Substitutions in a minibinder against a lipocalin-like protein

The target is a lipocalin-like domain-containing protein from Hyphomicrobiales: MAPTLPAPASLRRTSTPSRIPVRPNGPREPFASRWRMTSLQITDSQGKKADVPYSGQVIFSQSGTLSVQAMDQDPAAKPTTYTANGYEAYYGPVAIDEEKSTFTITVESSLVRNLIGQELQRVFEVAGDHLVITPVDPEEGWRVTYERL

The starting binder is a helical design of 72 residues: GLEEFREFLEKKIKEGIEKLKKGEVESASGVYQAIGLDVKKFLKDGATEEEEKLYEEMKKEYREKAREVESQ

Backbone model:
Amino acid sequence: MAPTLPAPASLRRTSTPSRIPVRPNGPREPFASRWRMTSLQITDSQGKKADVPYSGQVIFSQSGTLSVQAMDQDPAAKPTTYTANGYEAYYGPVAIDEEKSTFTITVESSLVRNLIGQELQRVFEVAGDHLVITPVDPEEGWRVTYERL
Amino acid sequence: GLEEFREFLEKKIKEGIEKLKKGEVESASGVYQAIGLDVKKFLKDGATEEEEKLYEEMKKEYREKAREVESQ
């Protein structure tokens, strides 16, 4: 199972507002921040939800890139679109659309080579030090959460 | 064309469902995502209205088949 989800995150093209000093609740967008994965939830085709034992982080650099590392901690994890031997790693330029609360990463480099050149768009929600990333197409059935580092 | 796209979709869905049946993939969600990536490559120059409609129909077919497999 791929956490297609936690992998992509984004940066807003206008970096200026995100440089505001940290407030008690933190910035409202994921710009220039590092995030540690706290959960991955998958909903199967029958609507049943399950937590998957993933770990990882997503980094939105100040220079406008997104970097992802994620690992399925189950040593018997089956291959997915985004993982090789349970691991997911890629990076590339990212664009953030605050009005739509989406970001799009264009994958420049990836452990799974089939991802290179793909544009992955995700929905984000930031509340203080918590980030939730979900797919634009809810039928993909995944939801990943993070804490700010 | 449209017929070529239909054949492509039918093949990808069949292959994905077989992998799901055999336990070669973690979930129906992962198969769905893989098909989406393959569709983007196939339609790299954009999709016609007819191709978009067909894709939406075939996504429904995929979901129905996937539910049957995962219910077992």
């Amino acid at each position: 199972m791929a956490p297609t989800l936690p992998a992509p995150a984004s940066l807003r093209r206008t970096s200026t507002p995100s440089r505001i000093p940290v407030r008690p609740n933190g910035p409202r967008e994921p710009f220039a921040s590092r995030w540690r994965m706290t959960s991955l939830q998958i909903t199967d085709s029958q609507g049943k939800k399950a937590d998957v034992p993933y770990s990882g982080q997503v980094i939105f650099s100040q220079s406008g890139t997104l970097s992802v590392q994620a690992m399925d901690q189950d040593p018997a994890a089956k291959p997915t679109t985004y993982t090789a031997n349970g691991y997911e790693a890629y990076y590339g330029p990212v664009a953030i659309d605050e009005e739509k609360s989406t970001f799009t990463i264009t994958v420049e480099s990836s452990l799974v080579r089939n991802l290179i050149g793909q544009e992955l768009q995700r929905v984000f929600e930031v509340a203080g030090d918590h980030l939730v990333i979900t797919p634009v197409d809810p039928e993909e059935g995944w939801r990943v959460t993070y804490e700010r580092l | 064309g449209l017929e070529e796209f239909r054949e492509f979709l039918e093949k990808k869905i069949k292959e994905g469902i077989e992998k799901l049946k055999k336990g070669e993939v973690e979930s129906a969600s992962g198969v769905y995502q893989a098909i989406g990536l393959d569709v983007k490559k196939f339609l790299k120059d954009g999709a016609t209205e007819e191709e978009e409609k067909l894709y939406e129909e075939m996504k429904k077919e995929y979901r129905e088949k996937a539910r049957e497999v995962e219910s077992q």

The site on the target mixes hydrophobic and polar surface. Its strands carry I42, A50, V52 and W142 along with acidic D44 and D72, its loops supply S45, Q46, K78, T80, T81, Y82 and D137, and helical segments add N114, E139 and E140. All structures and binding effects described here come from computation, not experiment.

Each mutant is made from, and compared with, the best design so far, called the template. Substitutions are always in the binder. The first template is the starting design, which cannot be placed reliably on the target.

What does G36→A, an added methyl group in helix 2, do to binding?

Prediction: It is deleterious. Alanine usually suits a helix better than glycine, but neither version has a dependable position on the target, so no contacts explain the result.

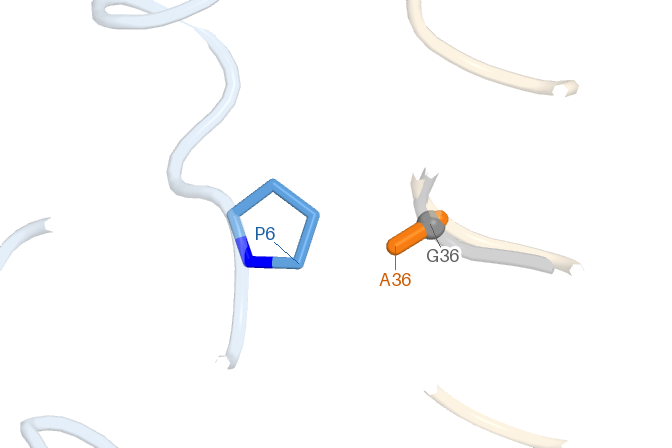
G36→A near target P6, with the old binder overlaid on the new pose, the old residue gray, the new one orange and the target's blue. Only one of the repeated predictions is pictured each time, with dashes for its possible hydrogen bonds; the text follows the consensus of the predictions, so the two can differ.

How does the binder fare with E24→K in the loop before helix 2 and A34→H within that helix?

Prediction: The pair impairs binding. One substitution reverses a charge and the other adds a polar ring. Placement stays uncertain, and their effects cannot be separated.

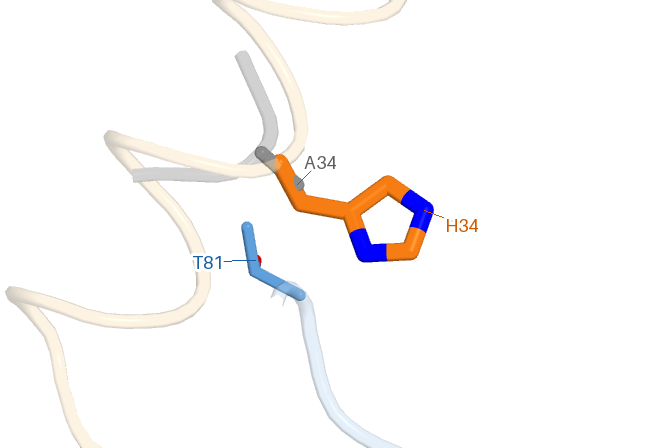
A34→H, shown with target T81.

What follows from E70→T, near the end of helix 3?

Prediction: This substitution is harmful. Because it comes alone, it suggests that glutamate's length or charge is useful here, although there is no trustworthy interface to show how.

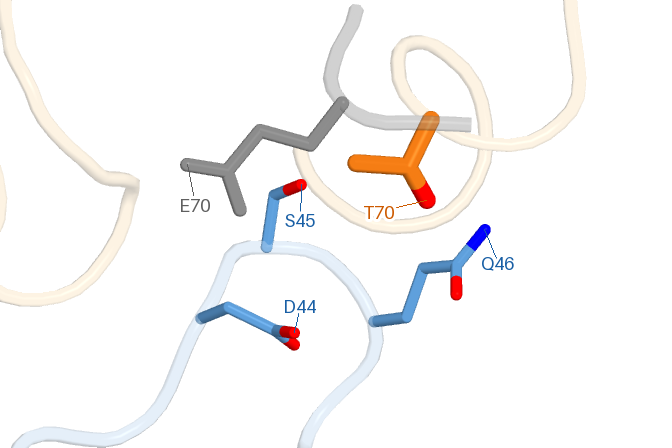
E70→T with target D44, S45 and Q46.

What about combining E26→D in the loop, A34→S in helix 2 and R67→K in helix 3?

Prediction: The combination is neutral, and the template is kept. Both charges are preserved and residue 34 stays small, so each change may matter little, or their effects may cancel.

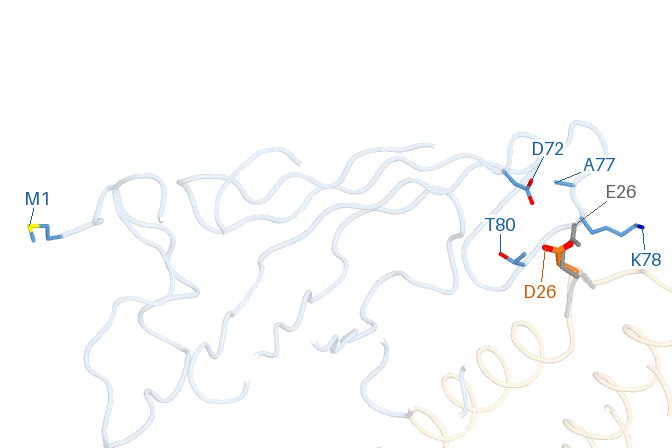
E26→D with target D72, A77, K78 and T80.

And if A34→S and R67→K come with E70→K in helix 3?

Prediction: Binding is impaired, and the binder still has no settled position. Compared with the previous mutant, this one reverses the charge at 70 and lacks aspartate at 26. Either difference could account for the decline.

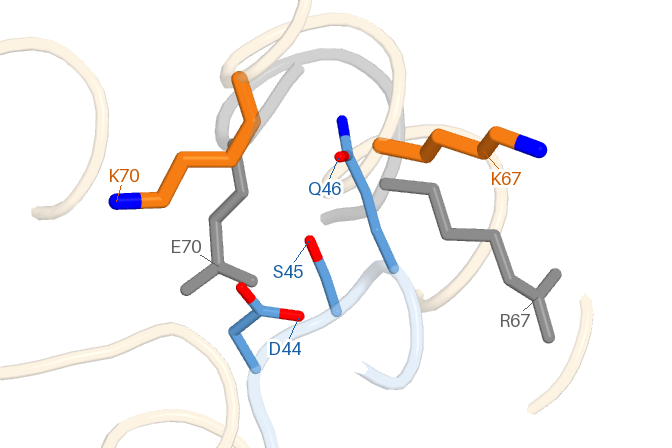
E70→K and R67→K with target D44, S45 and Q46.

What is the effect of A34→L and L37→I in helix 2, together with E70→Y in helix 3?

Prediction: The set is deleterious. It adds hydrophobic bulk at 34 and 70 and moves the side-chain branch at 37 closer to the backbone, without yielding a defined interface.

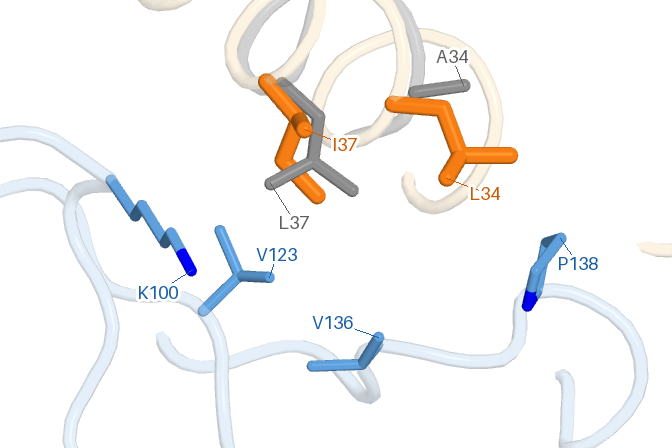
Overlay of L37→I and A34→L with target K100, V123, V136 and P138.

How do the neighboring loop substitutions E26→K and S27→V fare?

Prediction: Together they are harmful. The loop trades an acid for a base and a hydroxyl for a branched hydrocarbon. With the complex still ill defined, the cause is unclear.

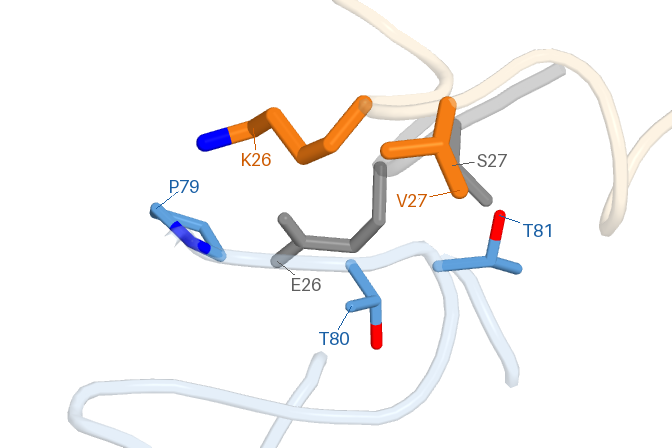
Overlay of E26→K and S27→V with target P79, T80 and T81.

What happens with V25→W in the loop, plus R63→Y and E70→D in helix 3?

Prediction: These substitutions impair binding. Two new aromatic side chains and a shorter acid leave the docking unresolved, and none can be blamed individually.

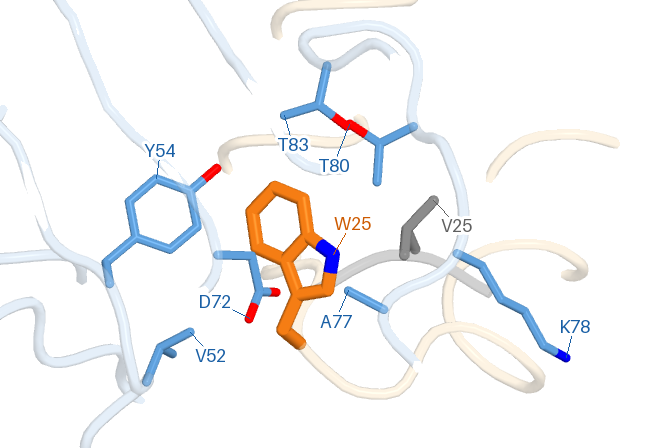
Overlay of V25→W with target V52, Y54, D72, K78 and T80.

What if E70→D is paired with R67→Q, about one turn away in helix 3?

Prediction: The result is deleterious, again without reliable contacts. Both mutants with aspartate at 70 lose ground, hinting that charge cannot make up for glutamate's reach, though each carries other changes.

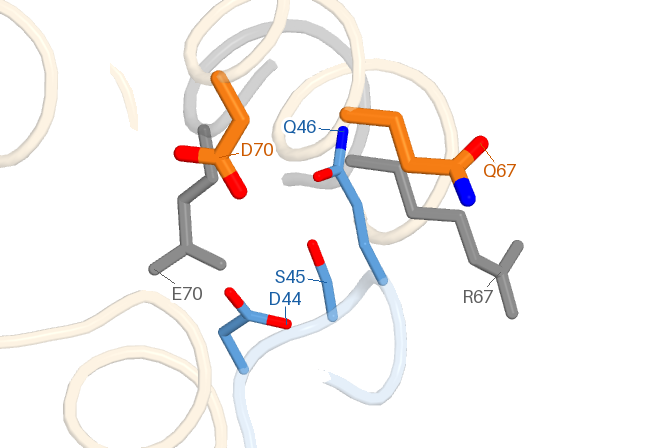
E70→D and R67→Q with target D44, S45 and Q46.

Where do S29→A in helix 2 and R63→Q and S71→D in helix 3 lead?

Prediction: The trio is harmful. The binder becomes more negative, which might suit the site's acidic residues poorly, but its placement is too doubtful to support that idea.

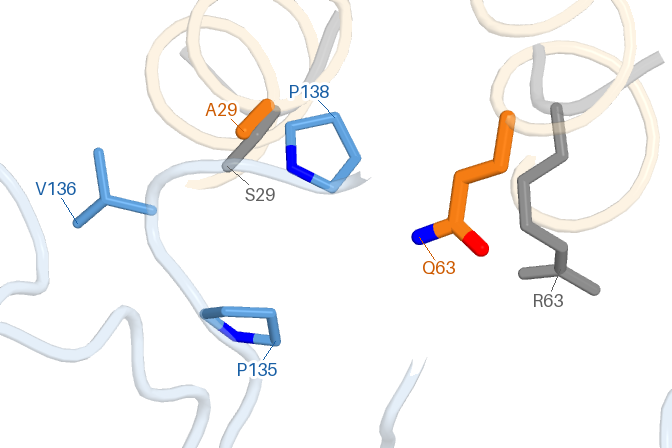
Overlay of S29→A and R63→Q with target P135, V136 and P138.

What does the loop substitution E26→Y do?

Prediction: It is beneficial, and this mutant becomes the template. The binder now takes a well-defined position, with Y26 hydrogen bonding to target D72 and resting against target K78 and T80. Tyrosine can donate a hydrogen bond to an acid that glutamate would repel, and its ring offers a broad face to the lysine's carbon chain. These features plausibly anchor the loop.

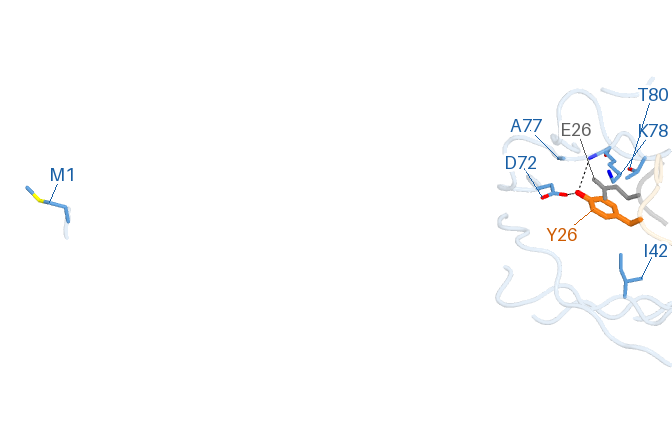
E26→Y with target I42, D72, K78 and T80.

How does this template respond to Q33→K, A34→P and D38→N, all in helix 2?

Prediction: Binding is severely impaired, and the defined placement is lost. In the template, Q33 lies against target Y82 and E140, A34 meets target T81, and D38 hydrogen bonds to target N114. Proline within a helix may distort this whole stretch, but all three substitutions alter interface residues.

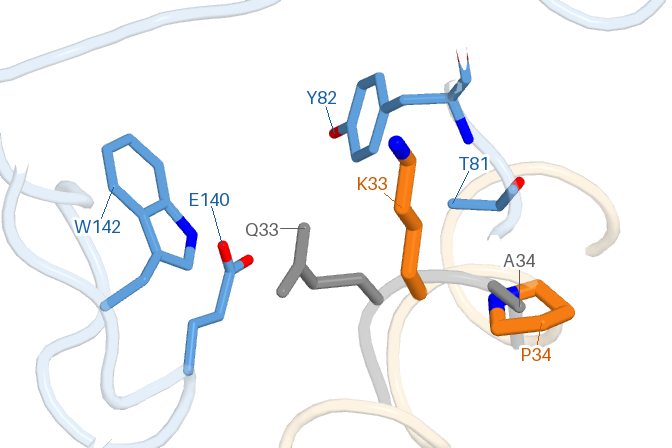
Overlay of Q33→K and A34→P with target T81, Y82, E140 and W142.

What comes of one substitution in each helix, K19→E, K41→E and E70→L?

Prediction: They are strongly deleterious, leaving no credible docking. Binder K19 has no lasting contact in the template, but K41 hydrogen bonds to target N114. Binder E70, despite lying near the like charge of target D44, hydrogen bonds to the side chain and backbone of target S45. Leucine's side chain cannot do this, and the charge reversals may add to the cost.

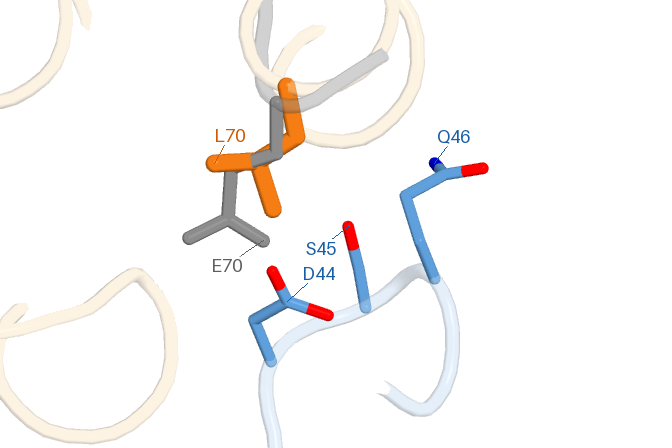
Overlay of E70→L with target D44, S45 and Q46.

What about R67→S with E70→L, both in helix 3?

Prediction: This pair is very harmful, and the binder's position again becomes uncertain. In the template, R67 hydrogen bonds to the backbone of target S45 and, through its own backbone, to target Q46. A short serine at 67 and a nonpolar leucine at 70 probably loosen the hold on that target loop.

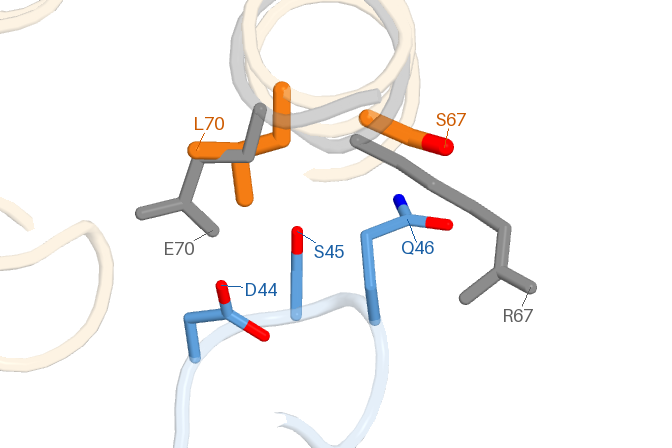
Overlay of E70→L and R67→S with target D44, S45 and Q46.

What happens when the binder's loop takes Y26→D and S27→Y?

Prediction: The pair improves binding and is carried forward. D26 gives up the tyrosine's bond to target D72, but forms a salt bridge with target K78 and a hydrogen bond to its backbone. Where S27 only grazes target I42, Y27 lies against both I42 and V52, a hydrophobic surface suited to a ring. Elsewhere, binder K59 gains a salt bridge with target D137, while S29 and E70 lose their packing against target E140 and D44, respectively. Aspartate at 26 also appears in the neutral mutant, so the gain may depend on Y27, though neither is tested alone.

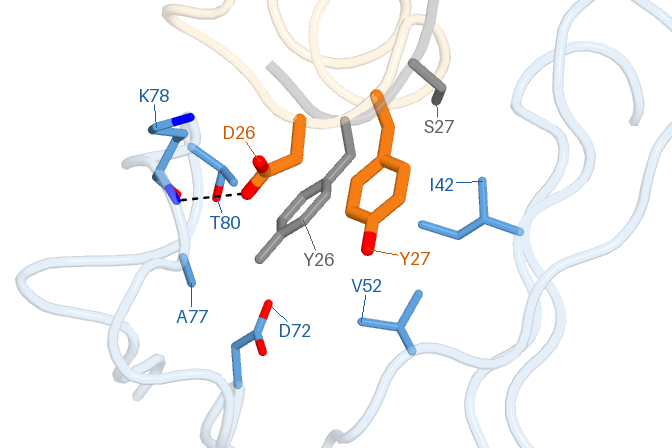
Y26→D and S27→Y with target I42, V52, D72, K78 and T80.

How do G30→Y and A34→S in helix 2 fare alongside E70→L in helix 3?

Prediction: They are highly deleterious, and the complex is no longer well defined. Binder G30 has no persistent contact to lose, whereas A34 touches target T81 and E70 hydrogen bonds to target S45. Every mutant containing E70→L does badly, which casts suspicion on it without isolating it.

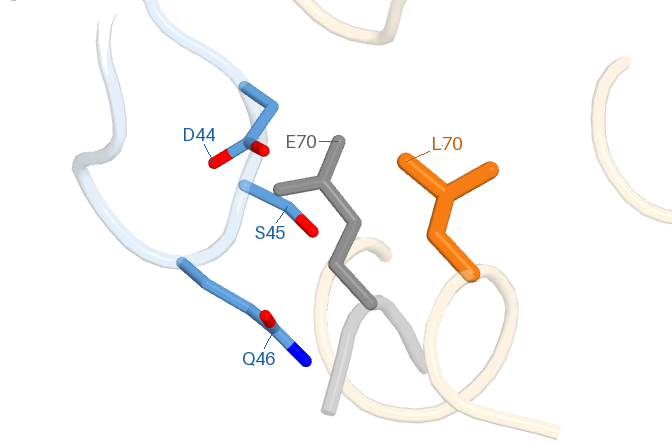
E70→L with target D44, S45 and Q46.

What is the effect of A28→D, S29→P and G30→Y at the start of helix 2?

Prediction: They are strongly beneficial, and all three enter the template. A28 only brushes target S45, whereas D28 hydrogen bonds to its side chain and backbone, despite sitting against acidic target D44. P29 trades the serine's hydrogen bond to the backbone of target E140 for close contact with target I42 and D44. Y30 reaches target I42 and T80, where glycine offers no side chain.

Aspartate and proline both suit the first turn of a helix, and the new rings probably help bury target I42, but the credit belongs to the group. Other contacts shift too: binder Y27 reaches target A50, Q33 leaves target Y82 and bonds to the backbone of target E140, and E70 exchanges its bonds to target S45 for contact with target Q46.

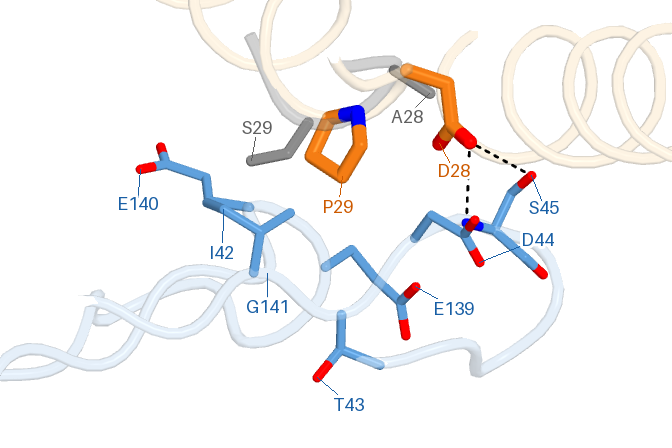
S29→P and A28→D with target I42, D44, S45 and E140.

What do L37→G and K41→R, farther along helix 2, do?

Prediction: They greatly impair binding, and the binder moves to a different pose. In the template, L37 nestles against target T81, Y82 and Q118, with a backbone hydrogen bond to Q118, while G37 merely skims target N114 and Q118. K41 hydrogen bonds to target N114, but R41 finds no stable partner despite keeping the charge. Losing leucine's bulk and making the helix more flexible is a likely cause, though arginine may contribute.

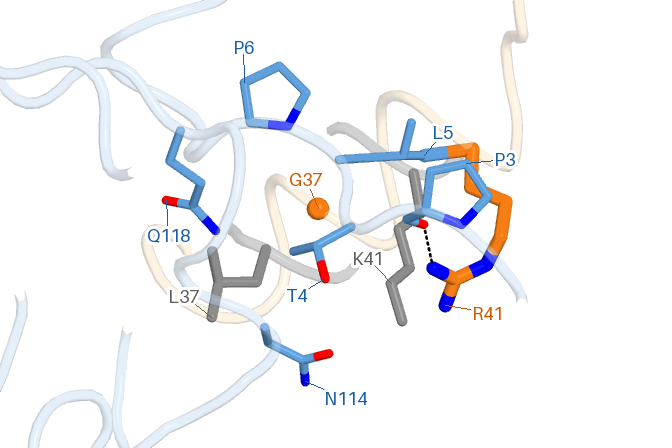
Overlay of L37→G and K41→R with target P3, T4, L5, P6, N114 and Q118.

The best design carries E26→D, S27→Y, A28→D, S29→P and G30→Y, and is predicted to bind far better than the start, with a confidently modelled interface: GLEEFREFLEKKIKEGIEKLKKGEVDYDPYVYQAIGLDVKKFLKDGATEEEEKLYEEMKKEYREKAREVESQ

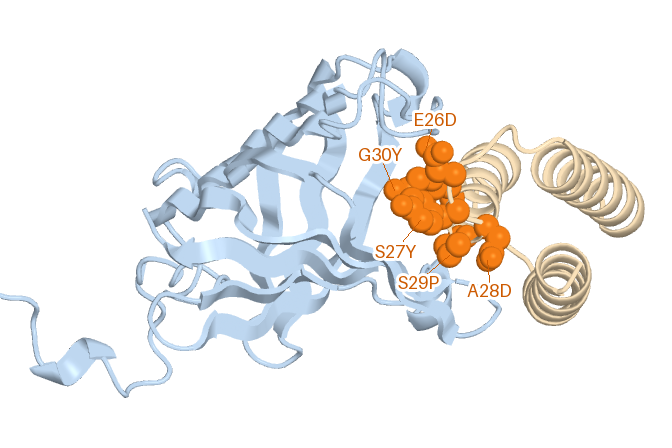
The final complex, with the target pale blue, the binder pale orange and the side chains that differ from the start as orange spheres.

For this target, the predictions favor a binder whose positions 26 to 30 cover the hydrophobic surface around target I42 and bond to the loops beside it. That means aromatic rings at 27 and 30, proline at 29, and aspartates at 26 and 28 for target K78 and S45. Tyrosine also serves at 26, but the best arrangement is supported only as groups of substitutions.

Along helix 2, the favored design keeps Y32 and Q33 to hydrogen bond with target D137 and E140, a small alanine at 34 against target T81, leucine at 37 against target T81, Y82 and Q118, and lysines at 40 and 41 for the backbone of target E119 and for target N114. In helix 3, basic K59 and R63 pair with target D137 and E139, while the long polar R67 and E70 meet the target loop at S45 and Q46.

The predictions argue against replacing E70, even with a target acid nearby, since every mutant that does so fares worse. On the weaker evidence of combined substitutions, they also discourage proline or bulky residues at 34, glycine at 37, lysine at 26 and replacing K41.